Antibody Fv designs against a DUF2188 domain-containing protein

The target was a DUF2188 domain-containing protein from Methylocella silvestris, and the sequence used may be just one domain of it. The binder was an antibody Fv, numbered here sequentially along each chain.

Target sequence: MPLYTFEVFDGEGAISRCVRNLPNRKAALRYAELLKVELAHRPGVEITVLNAEGAVVAQIERASPRAPRDAPRPDG

Starting design: VH: EVQLVESGPGLVKPSETLSLTCTVSRFSISRHTWTWIRQPPGKGLEWIGGISSSGSTKYSSWAKSRVTISVDTSKNQFSLKLSSVTAADTAVYYCARSEGESWDESDFMELWGQGTLVTVSS VL: DIQMTQSPSSLSASVGDRVTITCQSIKSRSRPFVGWYQQKPGKAPKLLIYEDDNLQSGVPSRFSGSGSGTDFTLTISSLQPEDFATYYCAGEDLLTDVITFGQGTKVEIK

Predicted structure:
Amino acid sequence: MPLYTFEVFDGEGAISRCVRNLPNRKAALRYAELLKVELAHRPGVEITVLNAEGAVVAQIERASPRAPRDAPRPDG
Amino acid sequence: EVQLVESGPGLVKPSETLSLTCTVSRFSISRHTWTWIRQPPGKGLEWIGGISSSGSTKYSSWAKSRVTISVDTSKNQFSLKLSSVTAADTAVYYCARSEGESWDESDFMELWGQGTLVTVSS
Amino acid sequence: DIQMTQSPSSLSASVGDRVTITCQSIKSRSRPFVGWYQQKPGKAPKLLIYEDDNLQSGVPSRFSGSGSGTDFTLTISSLQPEDFATYYCAGEDLLTDVITFGQGTKVEIK
């Protein structure tokens, strides 16, 4: 089973990092969505999903209009 | 090579039940998830629902009250029943094989039948 | 069910052009997986891209998918004569497994 890393970020910094063996990318994204639900009381939670090579294979973030318009840049 | 063929009446009267069968050749229906999609003439695609080999079904929200999808492993077939049809149900109906082995994998439709037109004549 | 808003509804392009088609998901509690389909008149759709950015076997490498959050794109890097068709995005809700198609984009020769 492939290894996936989940980096949870709350806008102030990383608040957790975990690793799971999951059968595929869909299972990894589904797990990330469950983590987001568990953290729903925390505004601004984002989750980055990385594969075993360290490549980002998905990001789960707040829904917002894609900033092609005047959306200000978030501060780091 | 794997083939999917839709069969059933091409004409259905309003208020009756539309019934279609997809026959799968050269591949066991006991694997993958199997899907029905439709396309009204000149319009876009509409996912209806699917069934896993274990009999677990998923349906679009509009389909839940009117649609039953079932599998017959002994005949290597799966079927669609759509009740209480109206003119809005006139479409080309496709059966398809989803890419994944189960609902836990990719459900995008990698292999499609050629489609069959069903007309609801008022 | 999620909704997929596809744009543009049609476009005209010349052979060799770079073509970009977009989809936006709405009414979804979760980020969808997105697939892309090509359909020629009188034919069944053909899967091009699955799970956002994976190229389906047998599909030319000039096709690519990308996206995150609610915004997803299909790119054809150099349009070929056989690419004039209608393209559909499809969003899969990760929690329910229900798939919803966009309304389609017709790519016509200029």

The site centred on a largely basic helical face of the target, made up of Arg25, Lys26, Leu29, Arg30, Glu33 and Lys36. Asn24 lay in an adjoining loop, and a strand holding Gln59 and Ile60 ran nearby into loop residue Glu61. Every structure and outcome described here was computed, and none was measured.

In the starting design, heavy-chain CDR-H3 met the target's Asn24, Lys26 and Arg30. Light-chain CDR-L1 lay across Leu29 and Glu33, CDR-L2 faced Arg25, and CDR-L3 contacted Lys26, Leu29 and Arg30.

Trial 1 combined heavy-chain E105Q with light-chain E51Q/D53E and gave a predicted loss. Heavy-chain Glu105 and light-chain Glu51 had made backbone hydrogen bonds to the target's Lys26 and Arg25 respectively, and light-chain Asp53 had formed a salt bridge with Arg25. The variant could not be placed with confidence, so its contacts were unknown. Removing negative charge opposite a basic surface may have contributed. The starting design stayed in place.

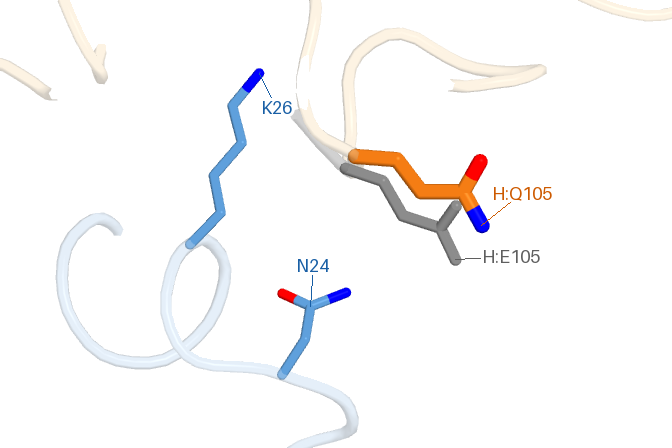
Heavy-chain E105Q near target Asn24 and Lys26, with the old side chain gray, the new one orange and target residues blue. Each close-up shows one of several predicted models, with close polar atoms joined by dashes; the description keeps to bonds found in a majority of the models.

Trial 2 paired heavy-chain D107N with light-chain F33M, for a predicted gain. Asp107 had formed a salt bridge with the target's Lys26, whereas Asn107 made no lasting contact. In CDR-L1, Phe33 had rested against target Arg25, Lys26 and Leu29, and the flexible methionine kept Lys26 and Leu29. Light-chain Arg31 and Leu94 also gave up some packing. These shrinking contacts did not explain the gain, and neither replacement was tested alone. Both were carried forward.

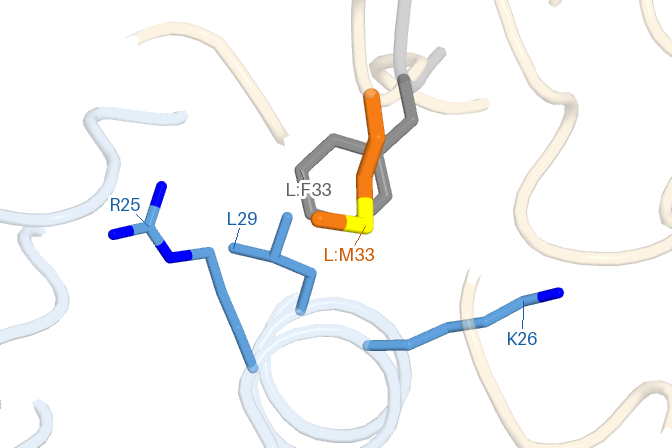
Light-chain F33M beside target Arg25, Lys26 and Leu29.

In trial 3, light-chain L94R produced a large predicted loss. This CDR-L3 leucine had lain against the target's Leu29 while its backbone hydrogen-bonded to Arg30. With arginine there, no reliable pose emerged. The replacement probably spoiled a hydrophobic contact and brought positive charge close to target Lys26 and Arg30. Leucine was retained.

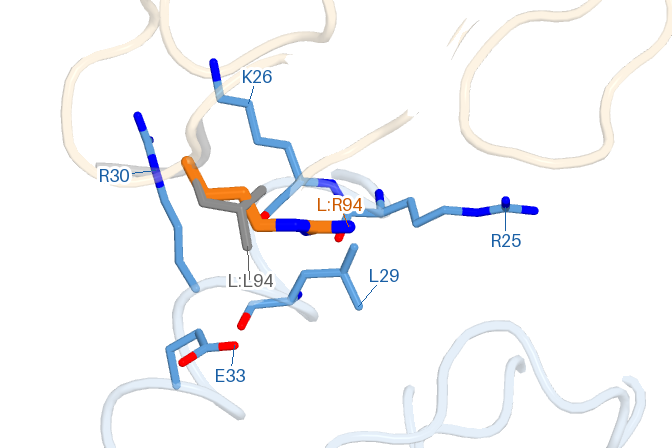
Light-chain L94R, with the variant laid onto the earlier design's pose, among target Arg25, Lys26, Leu29, Arg30 and Glu33.

Light-chain R31Y/N54D, in trial 4, brought a large predicted loss. Tyr31 kept the backbone hydrogen bond that Arg31 had made to the target's Glu33 and leaned on Ile60 and Glu61. In CDR-L2, Asn54 had only grazed target Arg25, and Asp54 found no stable partner. The binder shifted, bringing light-chain Leu95 against Glu33 but breaking the bond from heavy-chain Asp104 to Asn24. The ring may have forced that move, though the replacements were not separated. Neither was kept.

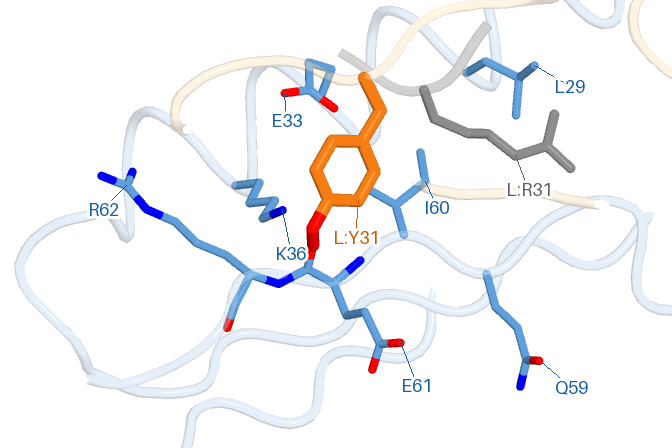
Light-chain R31Y with target Leu29, Glu33, Lys36 and Gln59 through Arg62.

Trial 5 made light-chain S30T, and the prediction was essentially unchanged. Serine and threonine both sat against the target's Glu33, so the extra methyl group seemed to fit without adding anything useful. The best design so far kept its serine.

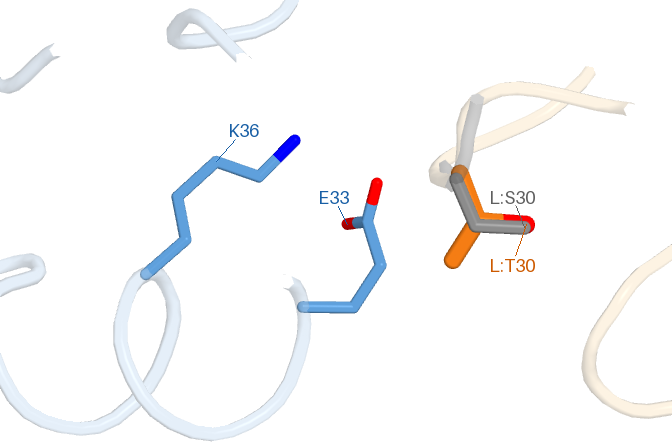
Light-chain S30T near target Glu33 and Lys36.

Trial 6, light-chain R29K, came out about level with the best design so far. In CDR-L1, Arg29 had made a backbone hydrogen bond to the target's Lys36, while Lys29 only brushed Glu33 and Lys36. The charge was preserved, and that bond apparently mattered little. The replacement was not adopted.

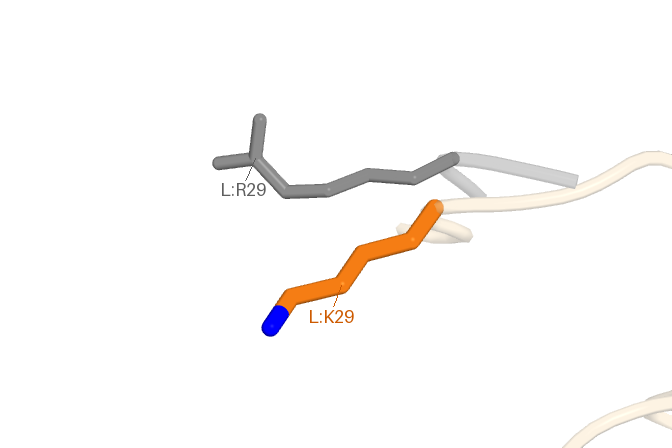
Light-chain R29K, with no target residue close enough to be drawn.

For trial 7, light-chain E51W/D97E resulted in a predicted loss. Trp51 preserved the backbone hydrogen bond to the target's Arg25 and added packing against Asn24 and Lys26. In CDR-L3, Asp97 had formed salt bridges with target Lys26 and Arg30, but the longer glutamate held only Arg30. Heavy-chain Asp104 also lost its salt bridge to Arg30. New contacts from light-chain Asn54, Leu94 and Leu95 apparently could not make up for the weaker charge pairing, and the pair was dropped.

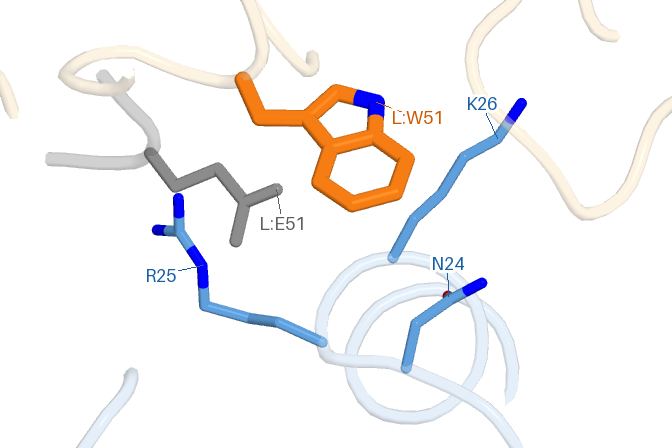
Light-chain E51W beside target Asn24, Arg25 and Lys26.

Trial 8 tested light-chain D52E and yielded a predicted gain. Asp52 in CDR-L2 had scarcely reached the target's Arg25, whereas glutamate, longer by a methylene group, formed a salt bridge with it. Light-chain Asp53 lost its own salt bridge to Arg25, and Glu51 lost its backbone hydrogen bond there. The gain suggested that position 52 was a better place from which to engage this arginine. The variant became the best design so far.

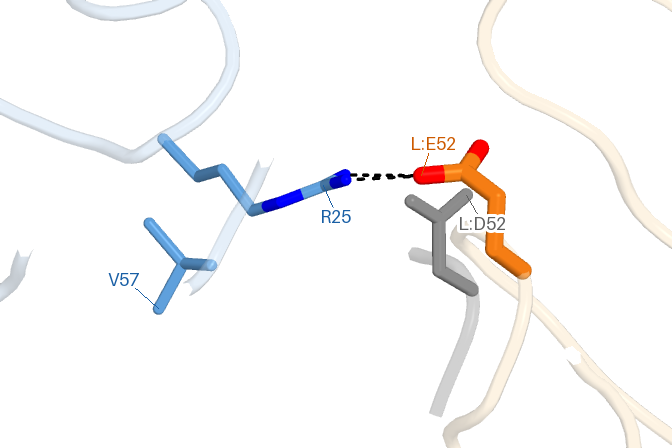
Light-chain D52E with target Arg25 and Val57.

Heavy-chain T33I made no appreciable predicted difference in trial 9. Neither threonine nor isoleucine at this CDR-H1 position was in steady contact with the target, so the added hydrophobic surface presumably had nothing to meet. Threonine stayed.

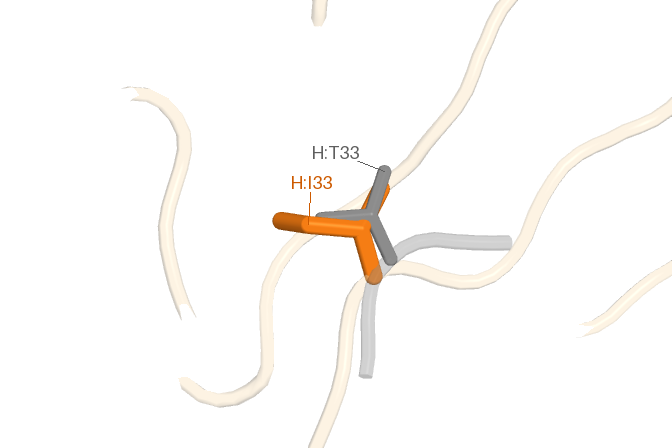
Heavy-chain T33I, with no target residue near enough to be shown.

Trial 10 returned to light-chain R29K, now alongside Glu52, and the predicted result was neutral. Arginine and lysine each made only glancing contact with the target's Glu33 and Lys36, as expected at the rim of an interface. The best design so far was unchanged.

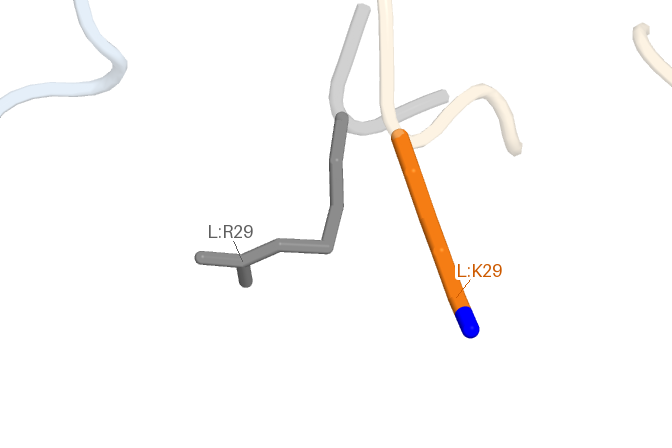
Light-chain R29K, with no target residue within drawing range.

Trial 11 introduced light-chain E51D/E52Y, and a large predicted loss followed. In the best design so far, both glutamates formed salt bridges with the target's Arg25. The shorter Asp51 made only a backbone hydrogen bond to it, and Tyr52 lay against Leu29 instead. The binder moved, and although light-chain Asp53 regained Arg25 and Leu94 added packing, Met33 left target Leu29 and Asp97 lost its salt bridge to Lys26. Giving up the glutamates seemed to unsettle the neighbouring loops too, and both were retained.

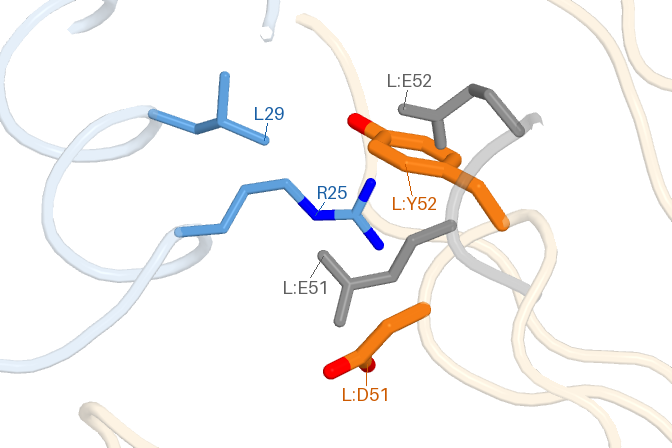
Light-chain E51D/E52Y near target Arg25 and Leu29.

Trial 12 repeated light-chain S30T with Glu52 present and showed no real predicted change. Threonine again rested on the target's Glu33 just as serine did, suggesting that these small hydroxyl side chains were interchangeable here. It was not carried forward from this trial.

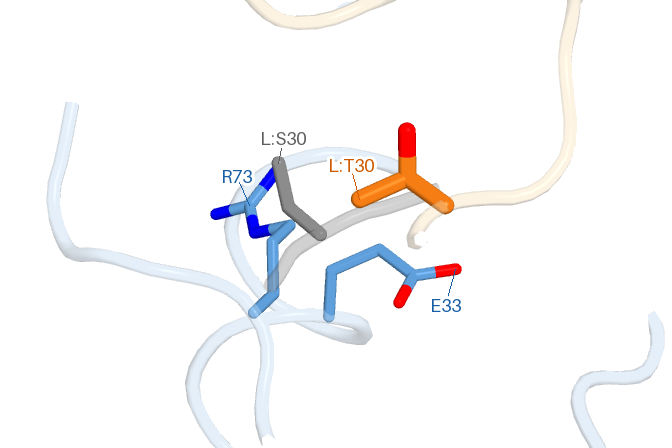
Light-chain S30T with target Glu33 and Arg73.

With light-chain L94Q/D97E, trial 13 ended in a large predicted loss. Leu94 had contacted the target's Leu29 and Arg30, and Asp97 had paired with Lys26 and Arg30. The variant's position on the target was too uncertain to assign new contacts. The result fitted a preference for hydrophobic packing at 94 and a short acid at 97, without showing which mattered more. Both replacements were discarded.

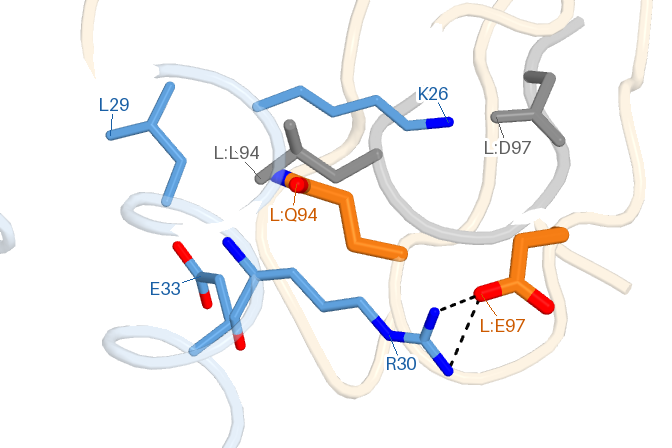
Light-chain L94Q/D97E among target Lys26, Leu29, Arg30 and Glu33.

Trial 14 combined light-chain R29K/S30T/R31Q and delivered a predicted gain. Lys29 remained peripheral, and Thr30 stayed against the target's Glu33. Arg31 had touched target Ile60 but also held its positive charge close to Arg25. Neutral Gln31 kept the backbone hydrogen bond to Glu33 and added a hydrogen bond to the backbone of Gln59, while light-chain Leu94 regained packing on Lys26. Because R29K and S30T had each been neutral alone, relief of repulsion and the new bond offered a plausible explanation, though R31Q was never tested by itself. All three were carried forward.

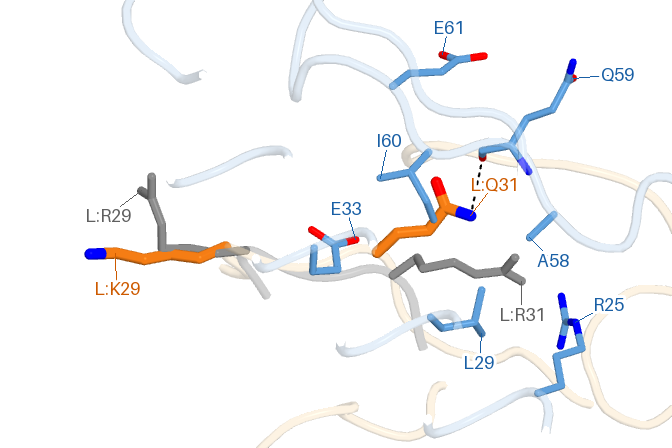
Light-chain R29K/R31Q with target Arg25, Leu29, Glu33 and Ala58 through Glu61.

In trial 15, light-chain T30Y led to a large predicted loss. Threonine had sat against the target's Glu33, but tyrosine reached Leu29 and Ala58 and hydrogen-bonded to the backbone of Gln59. The binder settled differently, making some new contacts while losing the backbone hydrogen bonds from heavy-chain Trp103 to Arg30, heavy-chain Asp104 to Asn24 and light-chain Gln31 to Glu33. The ring was probably too bulky for the original arrangement, and threonine stayed.

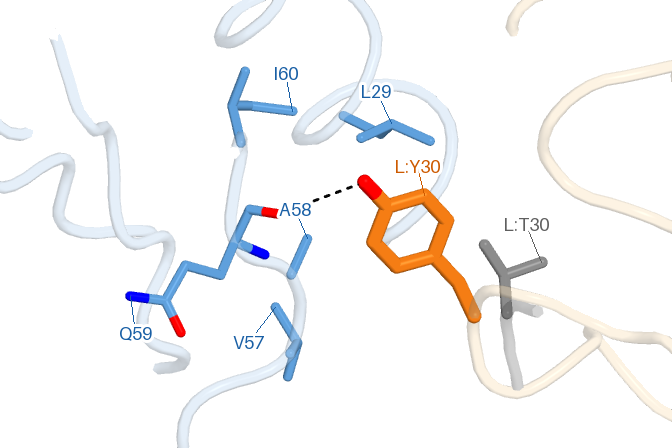
Light-chain T30Y, with the old binder laid onto the new pose, near target Leu29 and Val57 through Ile60.

Light-chain E52I, in trial 16, caused a large predicted loss. Isoleucine still touched the target's Arg25 but could not form a salt bridge, and neighbouring Glu51 exchanged its own salt bridge for a backbone hydrogen bond. Light-chain Gln31 lost its bond to target Glu33, and Met33 moved from Leu29 to Arg25. Nonpolar contact with this arginine appeared a poor substitute for charge pairing, so Glu52 remained.

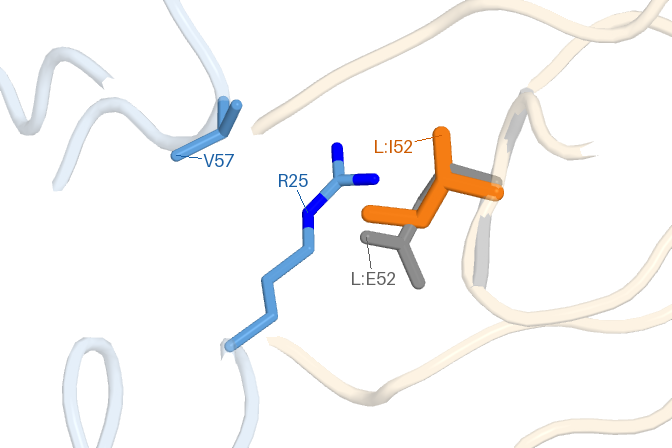
Light-chain E52I, with the old binder laid onto the new pose, beside target Arg25 and Val57.

Trial 17 joined heavy-chain D104I with light-chain T30I/Q31P and gave a large predicted loss. Ile104 kept the backbone hydrogen bond to the target's Asn24 and touched Pro23, but gave up the aspartate's salt bridge to Arg30. Heavy-chain Trp103 also lost its bond to Arg30. Ile30 rested on target Glu33 as threonine had. Pro31, which had no backbone NH or polar side chain, replaced the hydrogen bonds to Glu33 and Gln59 with packing on Glu33. Any of these losses could have contributed, and none of the replacements was kept.

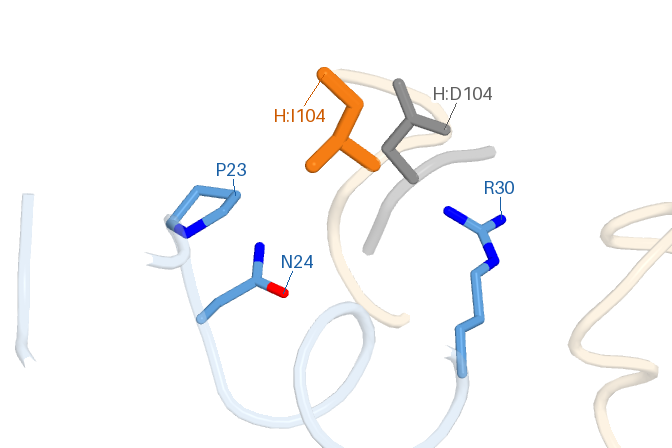
Heavy-chain D104I near target Pro23, Asn24 and Arg30.

The best design overall came from trial 14 and carried heavy-chain D107N with light-chain R29K/S30T/R31Q/F33M/D52E. It represented a large predicted gain over the start, with a modelled interface of moderate confidence.

Final design: VH: EVQLVESGPGLVKPSETLSLTCTVSRFSISRHTWTWIRQPPGKGLEWIGGISSSGSTKYSSWAKSRVTISVDTSKNQFSLKLSSVTAADTAVYYCARSEGESWDESNFMELWGQGTLVTVSS VL: DIQMTQSPSSLSASVGDRVTITCQSIKSKTQPMVGWYQQKPGKAPKLLIYEEDNLQSGVPSRFSGSGSGTDFTLTISSLQPEDFATYYCAGEDLLTDVITFGQGTKVEIK

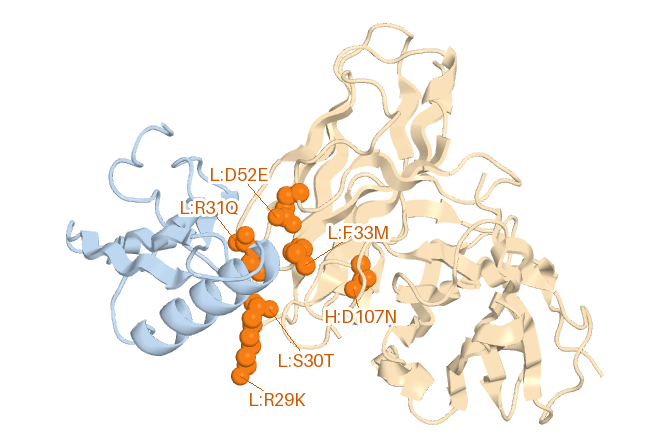
The whole final complex, with the target pale blue, the binder pale orange and side chains that differ from the start shown as orange spheres.

Overall, the predictions favored well-placed acids against the target's basic residues. Light-chain Glu51 and Glu52 paired with Arg25, light-chain Glu92 and Asp97 with Lys26, and light-chain Asp97 and heavy-chain Asp104 with Arg30. Reach mattered, since glutamate outperformed aspartate at light-chain 52. Not every acid was needed, as heavy-chain Asp107 was given up within a predicted gain. The backbone of heavy-chain Trp103, Asp104 and Glu105 also held target Asn24, Lys26 and Arg30.

Over target Leu29 and Lys26, the predictions favored nonpolar side chains, as supplied by light-chain Met33 and Leu94. Beside Glu33, they favored a small serine or threonine at light-chain 30 and a neutral hydrogen-bonding glutamine at 31, with light-chain framework Ser68 reaching target Glu61. Light-chain 29 and heavy-chain 33 tolerated the replacements tried. The changes to avoid, on these predictions, were arginine at light-chain 94, tyrosine at light-chain 30 and loss of the acid at light-chain 52. Tyrosine or proline at light-chain 31, glutamine at 94 and glutamate at 97 also looked unfavorable, though they were tested only in combination. Extra packing repeatedly failed to compensate when salt bridges or backbone hydrogen bonds were lost.